# Designing a nanobody against a Terriglobia F5/8 type C domain

A loop tryptophan, with its broad aromatic ring, is the most distinctive residue on the surface considered here. It belongs to the target, an F5/8 type C domain-containing protein from Terriglobia.

Target sequence: MAPLFLLPESVVRSNGASAASEVESGWRSAQLTLGITEIVEQESLDLVLEGSTDGTTWLHPPLAAFPQKFYAGTTALLFELPPDPPVRFLRVRWAVNRWGRGSLEPRFGIYVVLEPIA

Starting nanobody (VHH): QVQLVESGGGLVQPGGSLRLSCAASGFTSGGYSVAWFRQAPGKEREGVSWLPSDGGTTTYVDSVKDRFTISRHNANNTVYLQMNMLKPEDTAIYYCAARTQPGVSKDEEQWFYWGQGTQVTVSS

This is the structural model for those sequences.
């Protein structure tokens, strides 16, 4: 299957979320890849995958959560969709954590790719 | 199931002390990060103190630094917030929050498990 970019490579400077992506049915397990292409010192990133049945109300808890990140690099995780409710939309949501007063312009260059496992 | 239950709130005079407890169940001991948040009347909820799961440095919001201490007692899977030299502005509902990822975040939406809160009132 071709990779689906839940978030095309972007620079993020604050908390945010991707647009919702409608996903095909017929898979239950997938690989989620977070690529961090650049960072600013003394900052951390938390990124989670959220699911929705309707594209507007997002389920709790998230479907997957990456370990907190401080470095450039690539991390992958595996997750499964819940059997119920049926997830039809995915997005990623993140926080850029600022501790202390070292950086005036925190930033992370990131992308997120979904690859269903057939 | 995962559950967090706060206790130890109450009415106290300015300058007094309270110890809040957060009893955690359904978590592996030491396998979760914890934070205390508080919400004063008419204000947005704010972070107070953060305790990472990996034994990293505890962190405090500036207004409580040197007065509040967060700690964990792994034997009973309980986290404490010792609050000393309490001021009227510390009056709030205090919430315990947890997450299973290592590390901490100031963003409350990065905390996925929450207690129901315990009231702290500092008044003469």
């Amino acid at each position: 299957m071709a990779p689906l970019f839940l978030l095309p490579e972007s620079v993020v400077r604050s908390n945010g979320a991707s647009a919702a992506s409608e996903v095909e049915s017929g898979w239950r397990s997938a690989q989620l890849t977070l690529g961090i292409t650049e960072i600013v010192e003394q900052e951390s990133l938390d990124l989670v995958l959220e699911g929705s049945t309707d594209g507007t109300t997002w389920l709790h808890p998230p479907l997957a959560a990456f370990p907190q990140k401080f470095y450039a690099g690539t991390t992958a995780l595996l997750f499964e969709l819940p059997p119920d409710p049926p997830v039809r939309f995915l997005r990623v949501r993140w926080a850029v954590n600022r501790w202390g007063r070292g950086s005036l312009e925190p930033r992370f260059g990131i992308y997120v790719v979904l690859e269903p496992i057939a | 199931q995962v559950q967090l239950v706060e206790s130890g709130g109450g009415l106290v005079q300015p300058g007094g002390s309270l110890r809040l407890s957060c009893a955690a169940s359904g978590f592996t001991s030491g396998g979760y990060s914890v934070a205390w948040f508080r919400q004063a009347p008419g204000k947005e909820r704010e972070g107070v103190s953060w305790l990472p799961s990996d034994g990293g440095t505890t962190t405090y919001v500036d207004s409580v630094k040197d007065r509040f201490t967060i700690s964990r007692h792994n034997a009973n899977n309980t986290v404490y917030l010792q609050m000393n030299m309490l001021k009227p502005e510390d009056t709030a509902i205090y919430y315990c929050a947890a997450r299973t990822q290592p590390g901490v975040s100031k963003d409350e939406e990065q905390w996925f498990y929450w207690g129901q809160g315990t009231q702290v009132t500092v008044s003469s």

Every structure and binding outcome described here is computed rather than measured. Numbering is sequential along each chain and follows no antibody scheme. Each candidate is built on and compared with the baseline, the best design so far. The first baseline is the starting nanobody, which cannot be placed reliably on the target.

## 1. R99L and P102L

Leucines replace Arg99 and Pro102 in the binder's CDR3, neither of which has assignable contacts. In a word, the prediction is worse. The binding mode remains uncertain, so contacts cannot explain the loss.

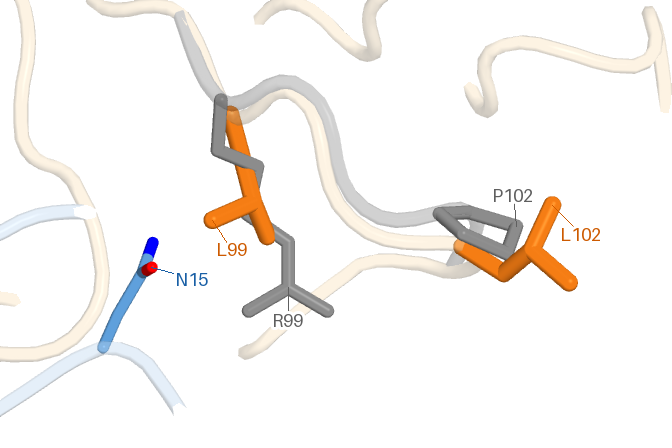
R99L and P102L with target Asn15, the old binder overlaid on the new pose (old side chains gray, new ones orange, target residues blue). These views use one predicted model apiece and draw its polar contacts as dashes; only those that persist from model to model count as bonds in the text.

## 2. Q101M, K106I and Q110W

Three polar CDR3 residues, also without known partners, become hydrophobic. When these substitutions are introduced, the predicted complex is weaker. No dependable pose emerges to show why.

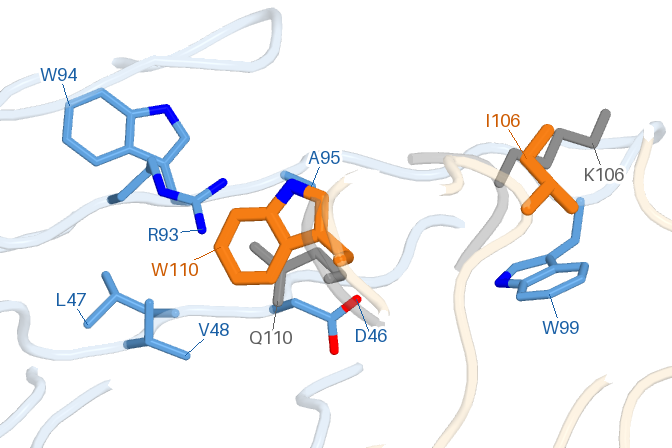
Q110W and K106I with target residues including Asp46, Arg93 and Trp99.

## 3. T59A

Thr59 in CDR2, with no defined contacts, is trimmed to alanine. This variant is a keeper, predicted to bind better, and becomes the baseline. The nanobody now has a credible pose, with Ala59 against target Trp99. The smaller, nonpolar side chain may let the ring approach more closely.

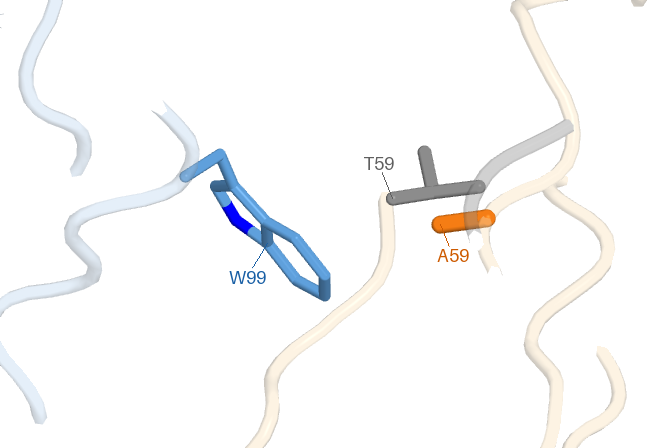
T59A with target Trp99.

## 4. R99S

Serine replaces binder Arg99, which forms a salt bridge with target Asp46. For predicted binding, the result is a large loss relative to the baseline. The pose becomes uncertain, probably because serine has neither the charge nor the reach to pair with the carboxylate.

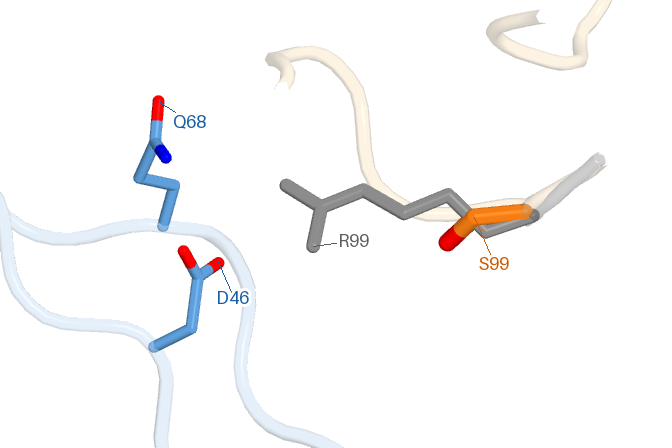
R99S overlaid on the earlier pose, with target Asp46 and Gln68.

## 5. G103N

Binder Gly103, which only grazes target Gln68, becomes asparagine. The one-word summary of the prediction is worse. The nanobody has no reliable placement, perhaps because this part of CDR3 has little room for an amide side chain.

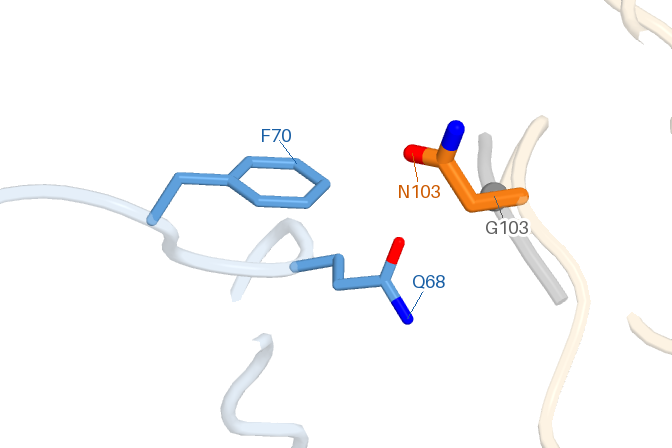
G103N with target Gln68 and Phe70.

## 6. P102Y and G103S

Binder Pro102 and Gly103, both in marginal contact with target Gln68, become tyrosine and serine. With this pair introduced, the modelled complex is far tighter, and it becomes the baseline.

Tyr102 lies against target Gln68 and Phe70 and makes a backbone-to-backbone hydrogen bond with Gln68, while Ser103 hydrogen-bonds to target Asp46. Nearby, binder Arg99 gains a hydrogen bond to the backbone of target Phe66, and binder Gln101 settles against Phe66 and Pro67. Binder Trp50 and Ala59 lose contact with target Trp99.

Replacing proline frees a backbone NH, tyrosine adds aromatic surface, and serine supplies a compact hydrogen-bond donor. All may help, but the credit cannot be divided between the two substitutions.

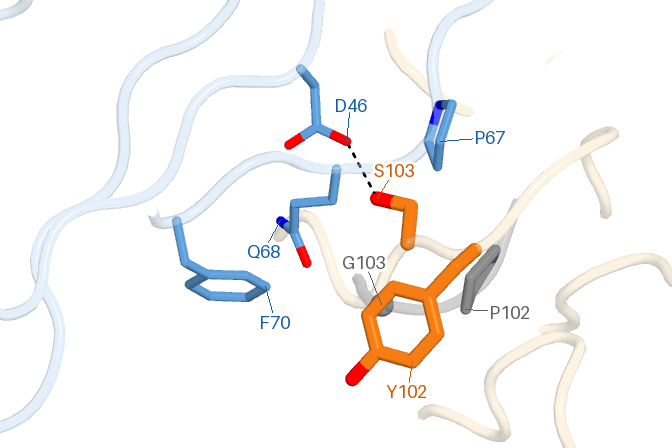
P102Y and G103S with target Asp46, Pro67, Gln68 and Phe70.

## 7. R99V and E109W

Valine replaces binder Arg99, the partner of target Asp46 and Phe66. Tryptophan replaces binder Glu109, which holds target Arg93 through a salt bridge and a backbone hydrogen bond. This variant is one to drop, predicted to bind far worse. It has no trustworthy pose, plausibly because two charge pairs disappear together.

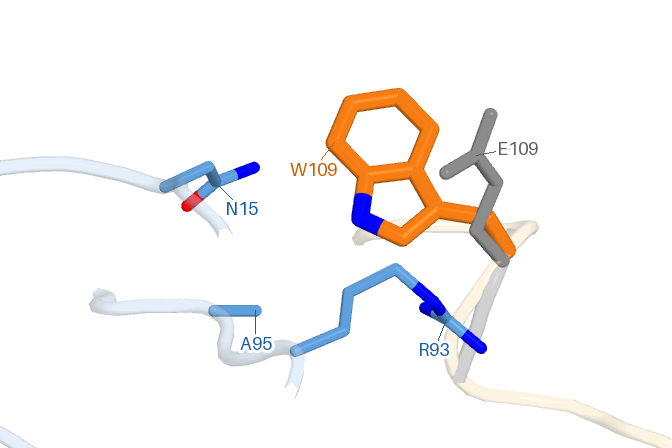
E109W overlaid on the earlier pose, with target Asn15, Arg93 and Ala95.

## 8. R99L and F112M

Binder Arg99, paired with target Asp46, becomes leucine. Methionine replaces binder Phe112, which rests on target Val48, Pro62 and Ala65 and has a backbone hydrogen bond to His60. Computed binding shows a large loss against the baseline, and the pose is unresolved. The missing arginine could be explanation enough, so the cost of losing the ring is unknown.

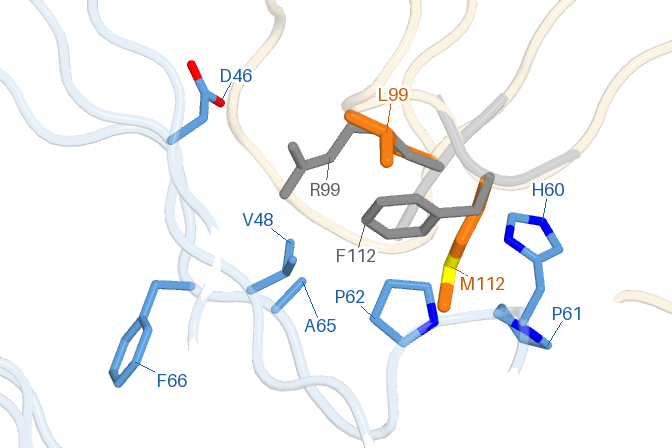
F112M and R99L overlaid on the earlier pose, with target residues including Asp46, Val48, Pro62 and Ala65.

## 9. S103Y and K106T

Binder Ser103, hydrogen-bonded to target Asp46, becomes tyrosine, and binder Lys106, lying against target Trp99, becomes threonine. Put briefly, the prediction is far worse.

Tyr103 touches Asp46 without the hydrogen bond, and Thr106 makes no lasting contact. The binder also loses the salt bridge from Arg99, the contact of Asp107 with target Ala95, and the backbone hydrogen bond from Glu109 to target Arg93. The bulky ring may displace the loop, and threonine may be too short to reach Trp99.

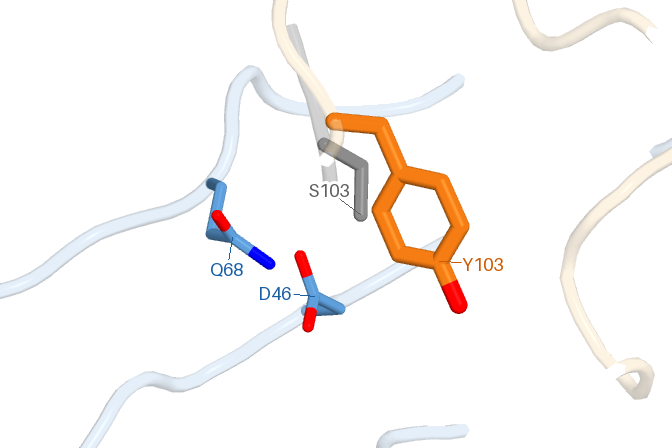
S103Y with target Asp46 and Gln68.

## 10. Y102L, S103P and S105I

These substitutions remove the binder's ring against target Gln68 and Phe70, along with the serines bonded to target Asp46 and Asn97. When they are introduced, the predicted complex is far weaker. No clear pose survives. Likely contributors are the missing hydroxyls and proline's constraint on the backbone.

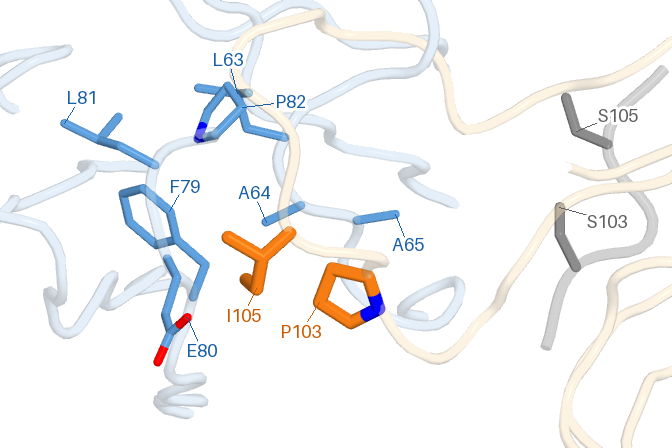
S105I and S103P overlaid on the earlier pose, with target residues including Leu63, Ala65 and Phe79.

## 11. Q101A, Y102I and Q110F

In the baseline, binder Gln101 touches target Phe66 and Pro67, Tyr102 meets target Gln68 and Phe70, and Gln110 rests on target Asp46 and Ala95. The variant replacing all three is a drop, expected to bind worse.

Ala101 touches target Ala65 instead, and Ile102 keeps the backbone bond but loses tyrosine's packing. Phe110 spreads over target Asp46, Val48, Arg93, Trp94 and Ala95, while binder Glu109 loses its backbone bond to Arg93. The broader contact at 110 apparently fails to offset these losses.

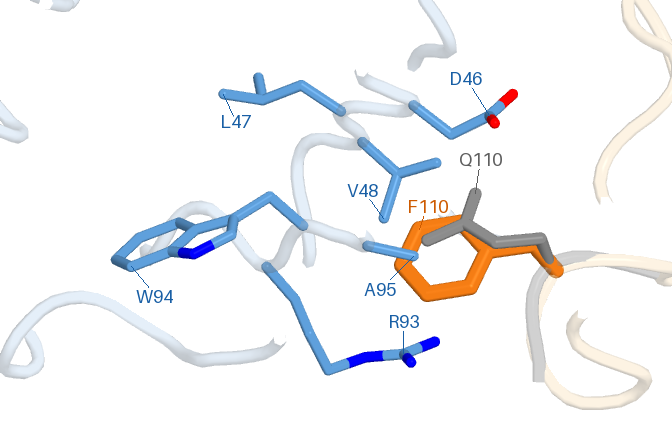
Q110F with target residues including Asp46, Val48, Arg93 and Trp94.

## 12. V104I

Binder Val104, which makes a backbone hydrogen bond to target Gln68 and leans on Trp99, grows by one carbon. For predicted binding, the result is approximate parity with the baseline. Ile104 keeps both contacts, suggesting that either branched hydrophobic side chain suits the ring. Valine is carried forward.

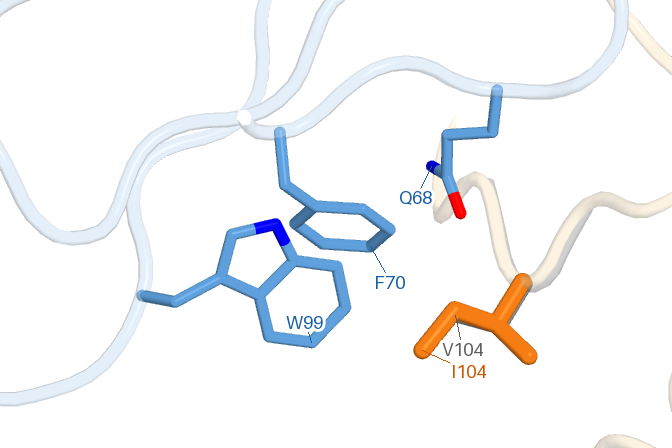
V104I with target Gln68, Phe70 and Trp99.

## 13. A59T, K106R and E109D

Binder Ala59, now without a steady contact, reverts to threonine. Lys106, against target Trp99, becomes arginine, and Glu109, paired with target Arg93, shortens to aspartate. In a word, the prediction is better, and all three enter the baseline.

Arg106 stays on Trp99 and adds a backbone hydrogen bond to target Asn97. Asp109 keeps the backbone bond to Arg93 but loses the salt bridge, which therefore seems dispensable. Thr59 has no stable partner. Arginine's flat, charged tip may suit the tryptophan ring, although no candidate isolates its effect.

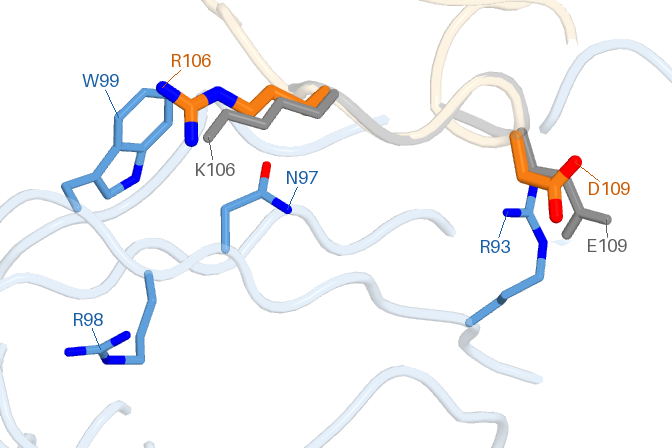
K106R and E109D with target Arg93, Asn97, Arg98 and Trp99.

## 14. S103H and V104N

Histidine replaces binder Ser103, bonded to target Asp46, and asparagine replaces Val104, which contacts target Gln68 and Trp99. With both in place, the computed complex is far weaker. Its geometry is uncertain. Histidine may crowd Asp46, and a polar amide is probably a poor substitute for valine against the ring.

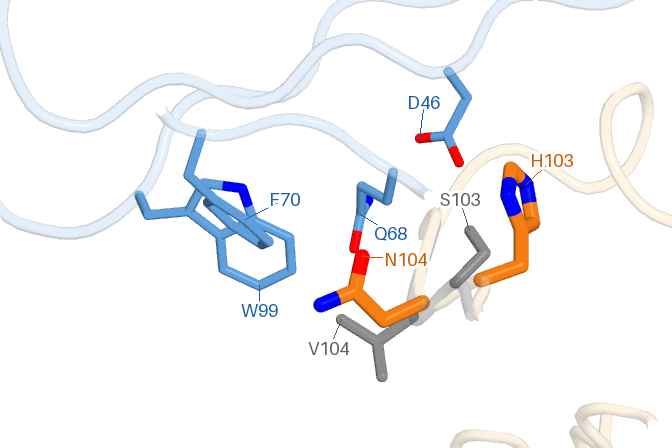
S103H and V104N overlaid on the earlier pose, with target Asp46, Gln68, Phe70 and Trp99.

## 15. Y102R, S103D and R106K

This candidate changes binder Tyr102 at target Gln68 and Phe70, Ser103 at target Asp46, and Arg106 at target Asn97 and Trp99. It is one to discard, predicted to bind far worse. It cannot be placed reliably. Repulsion between the new Asp103 and target Asp46 is a plausible cause, as is the lost ring, whereas earlier baselines accommodate Lys106.

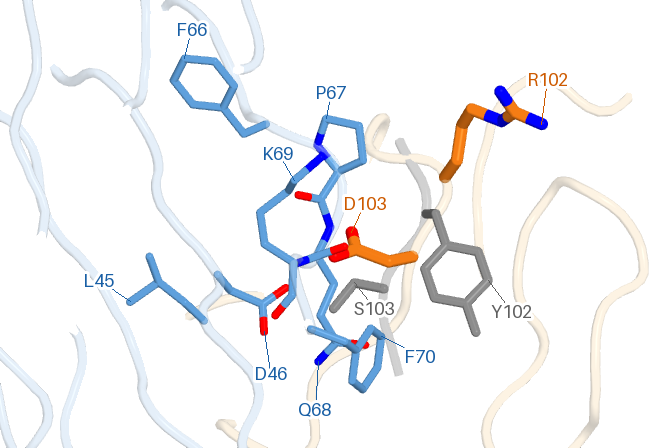
Y102R and S103D overlaid on the earlier pose, with target residues including Asp46, Gln68 and Phe70.

## 16. S103R and S105Q

Longer side chains replace the binder serines that hydrogen-bond to target Asp46 and Asn97. Modelled binding shows a large loss relative to the baseline, with no settled pose. Arginine complements the charge of Asp46, so the likelier problem is size at one or both positions.

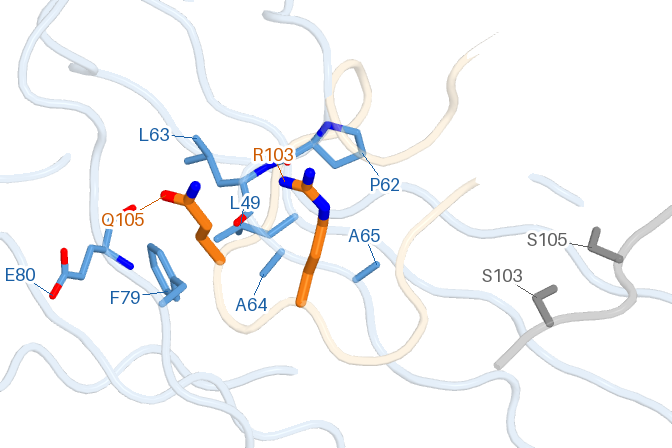
S105Q and S103R overlaid on the earlier pose, with target residues including Pro62, Ala65 and Phe79.

## 17. R99S and D107Y

Binder Arg99, bonded to target Asp46 and Phe66, becomes serine. Tyrosine replaces binder Asp107, which hydrogen-bonds to target Asn15 and Asn97 and touches Ala95. In short, the prediction is far worse. The binding mode is undefined, but R99S alone has that effect in candidate 4, so little can be inferred about Tyr107.

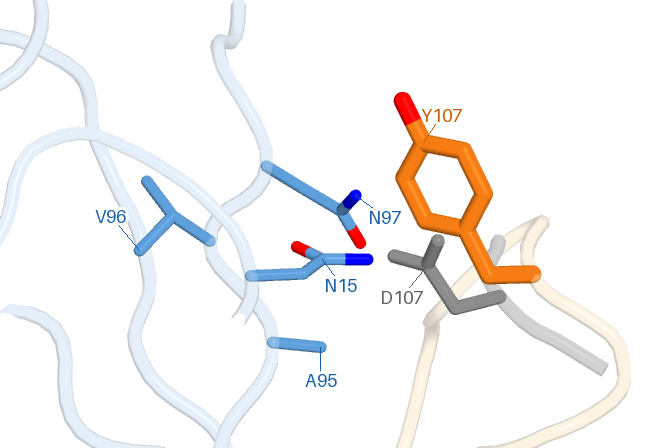
D107Y overlaid on the earlier pose, with target Asn15, Ala95, Val96 and Asn97.

## 18. R99Y

Tyrosine replaces the binder arginine that links target Asp46 and the Phe66 backbone. When it is introduced, the predicted complex is far weaker. No convincing pose remains, suggesting that bulk and a hydroxyl cannot stand in for arginine's positive charge and hydrogen bonding.

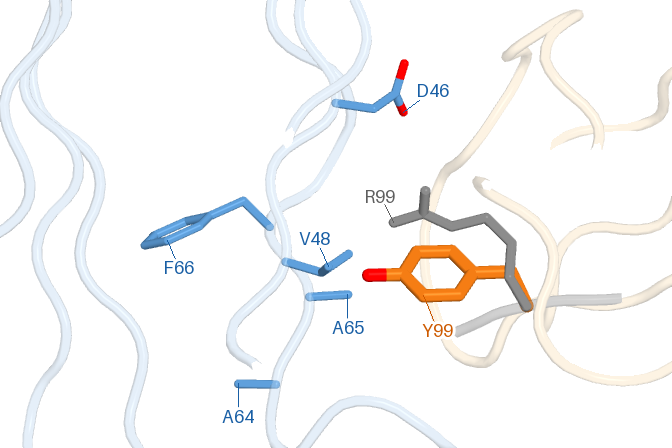
R99Y overlaid on the earlier pose, with target residues including Asp46, Val48 and Phe66.

## The final design and what the target favors

Candidate 13 is the best design overall, predicted to bind far better than the start and with a confidently modelled interface. Its net substitutions are P102Y, G103S, K106R and E109D.

Final sequence: QVQLVESGGGLVQPGGSLRLSCAASGFTSGGYSVAWFRQAPGKEREGVSWLPSDGGTTTYVDSVKDRFTISRHNANNTVYLQMNMLKPEDTAIYYCAARTQYSVSRDEDQWFYWGQGTQVTVSS

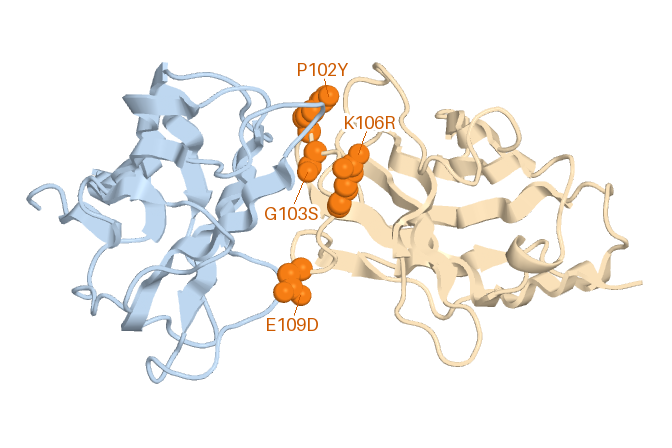
The whole final complex, with the target pale blue, the binder pale orange and side chains that differ from the start as orange spheres.

The predictions favor an interface carried by CDR3, with target Asp46 met by arginine at binder position 99 and a small hydrogen-bond donor, serine, at 103. They favor tyrosine at 102 against target Gln68 and Phe70. Target Trp99 is suited by valine or isoleucine at 104 and a long basic side chain at 106, arginine in the best design.

Polar binder residues Ser105 and Asp107 engage target Asn97, while backbone hydrogen bonds tie positions 102, 104, 106 and 109 to the target. Binder Gln101, Gln110, Phe112 and Tyr113 complete the packing, the last against target Pro61, though their individual contributions are untested.

Above all, the predictions argue against replacing binder Arg99 or putting anything larger than serine at 103. Nonaromatic residues at 102 and hydrophobic replacements for the loop's polar contacts also fare poorly, although that evidence comes from combined substitutions.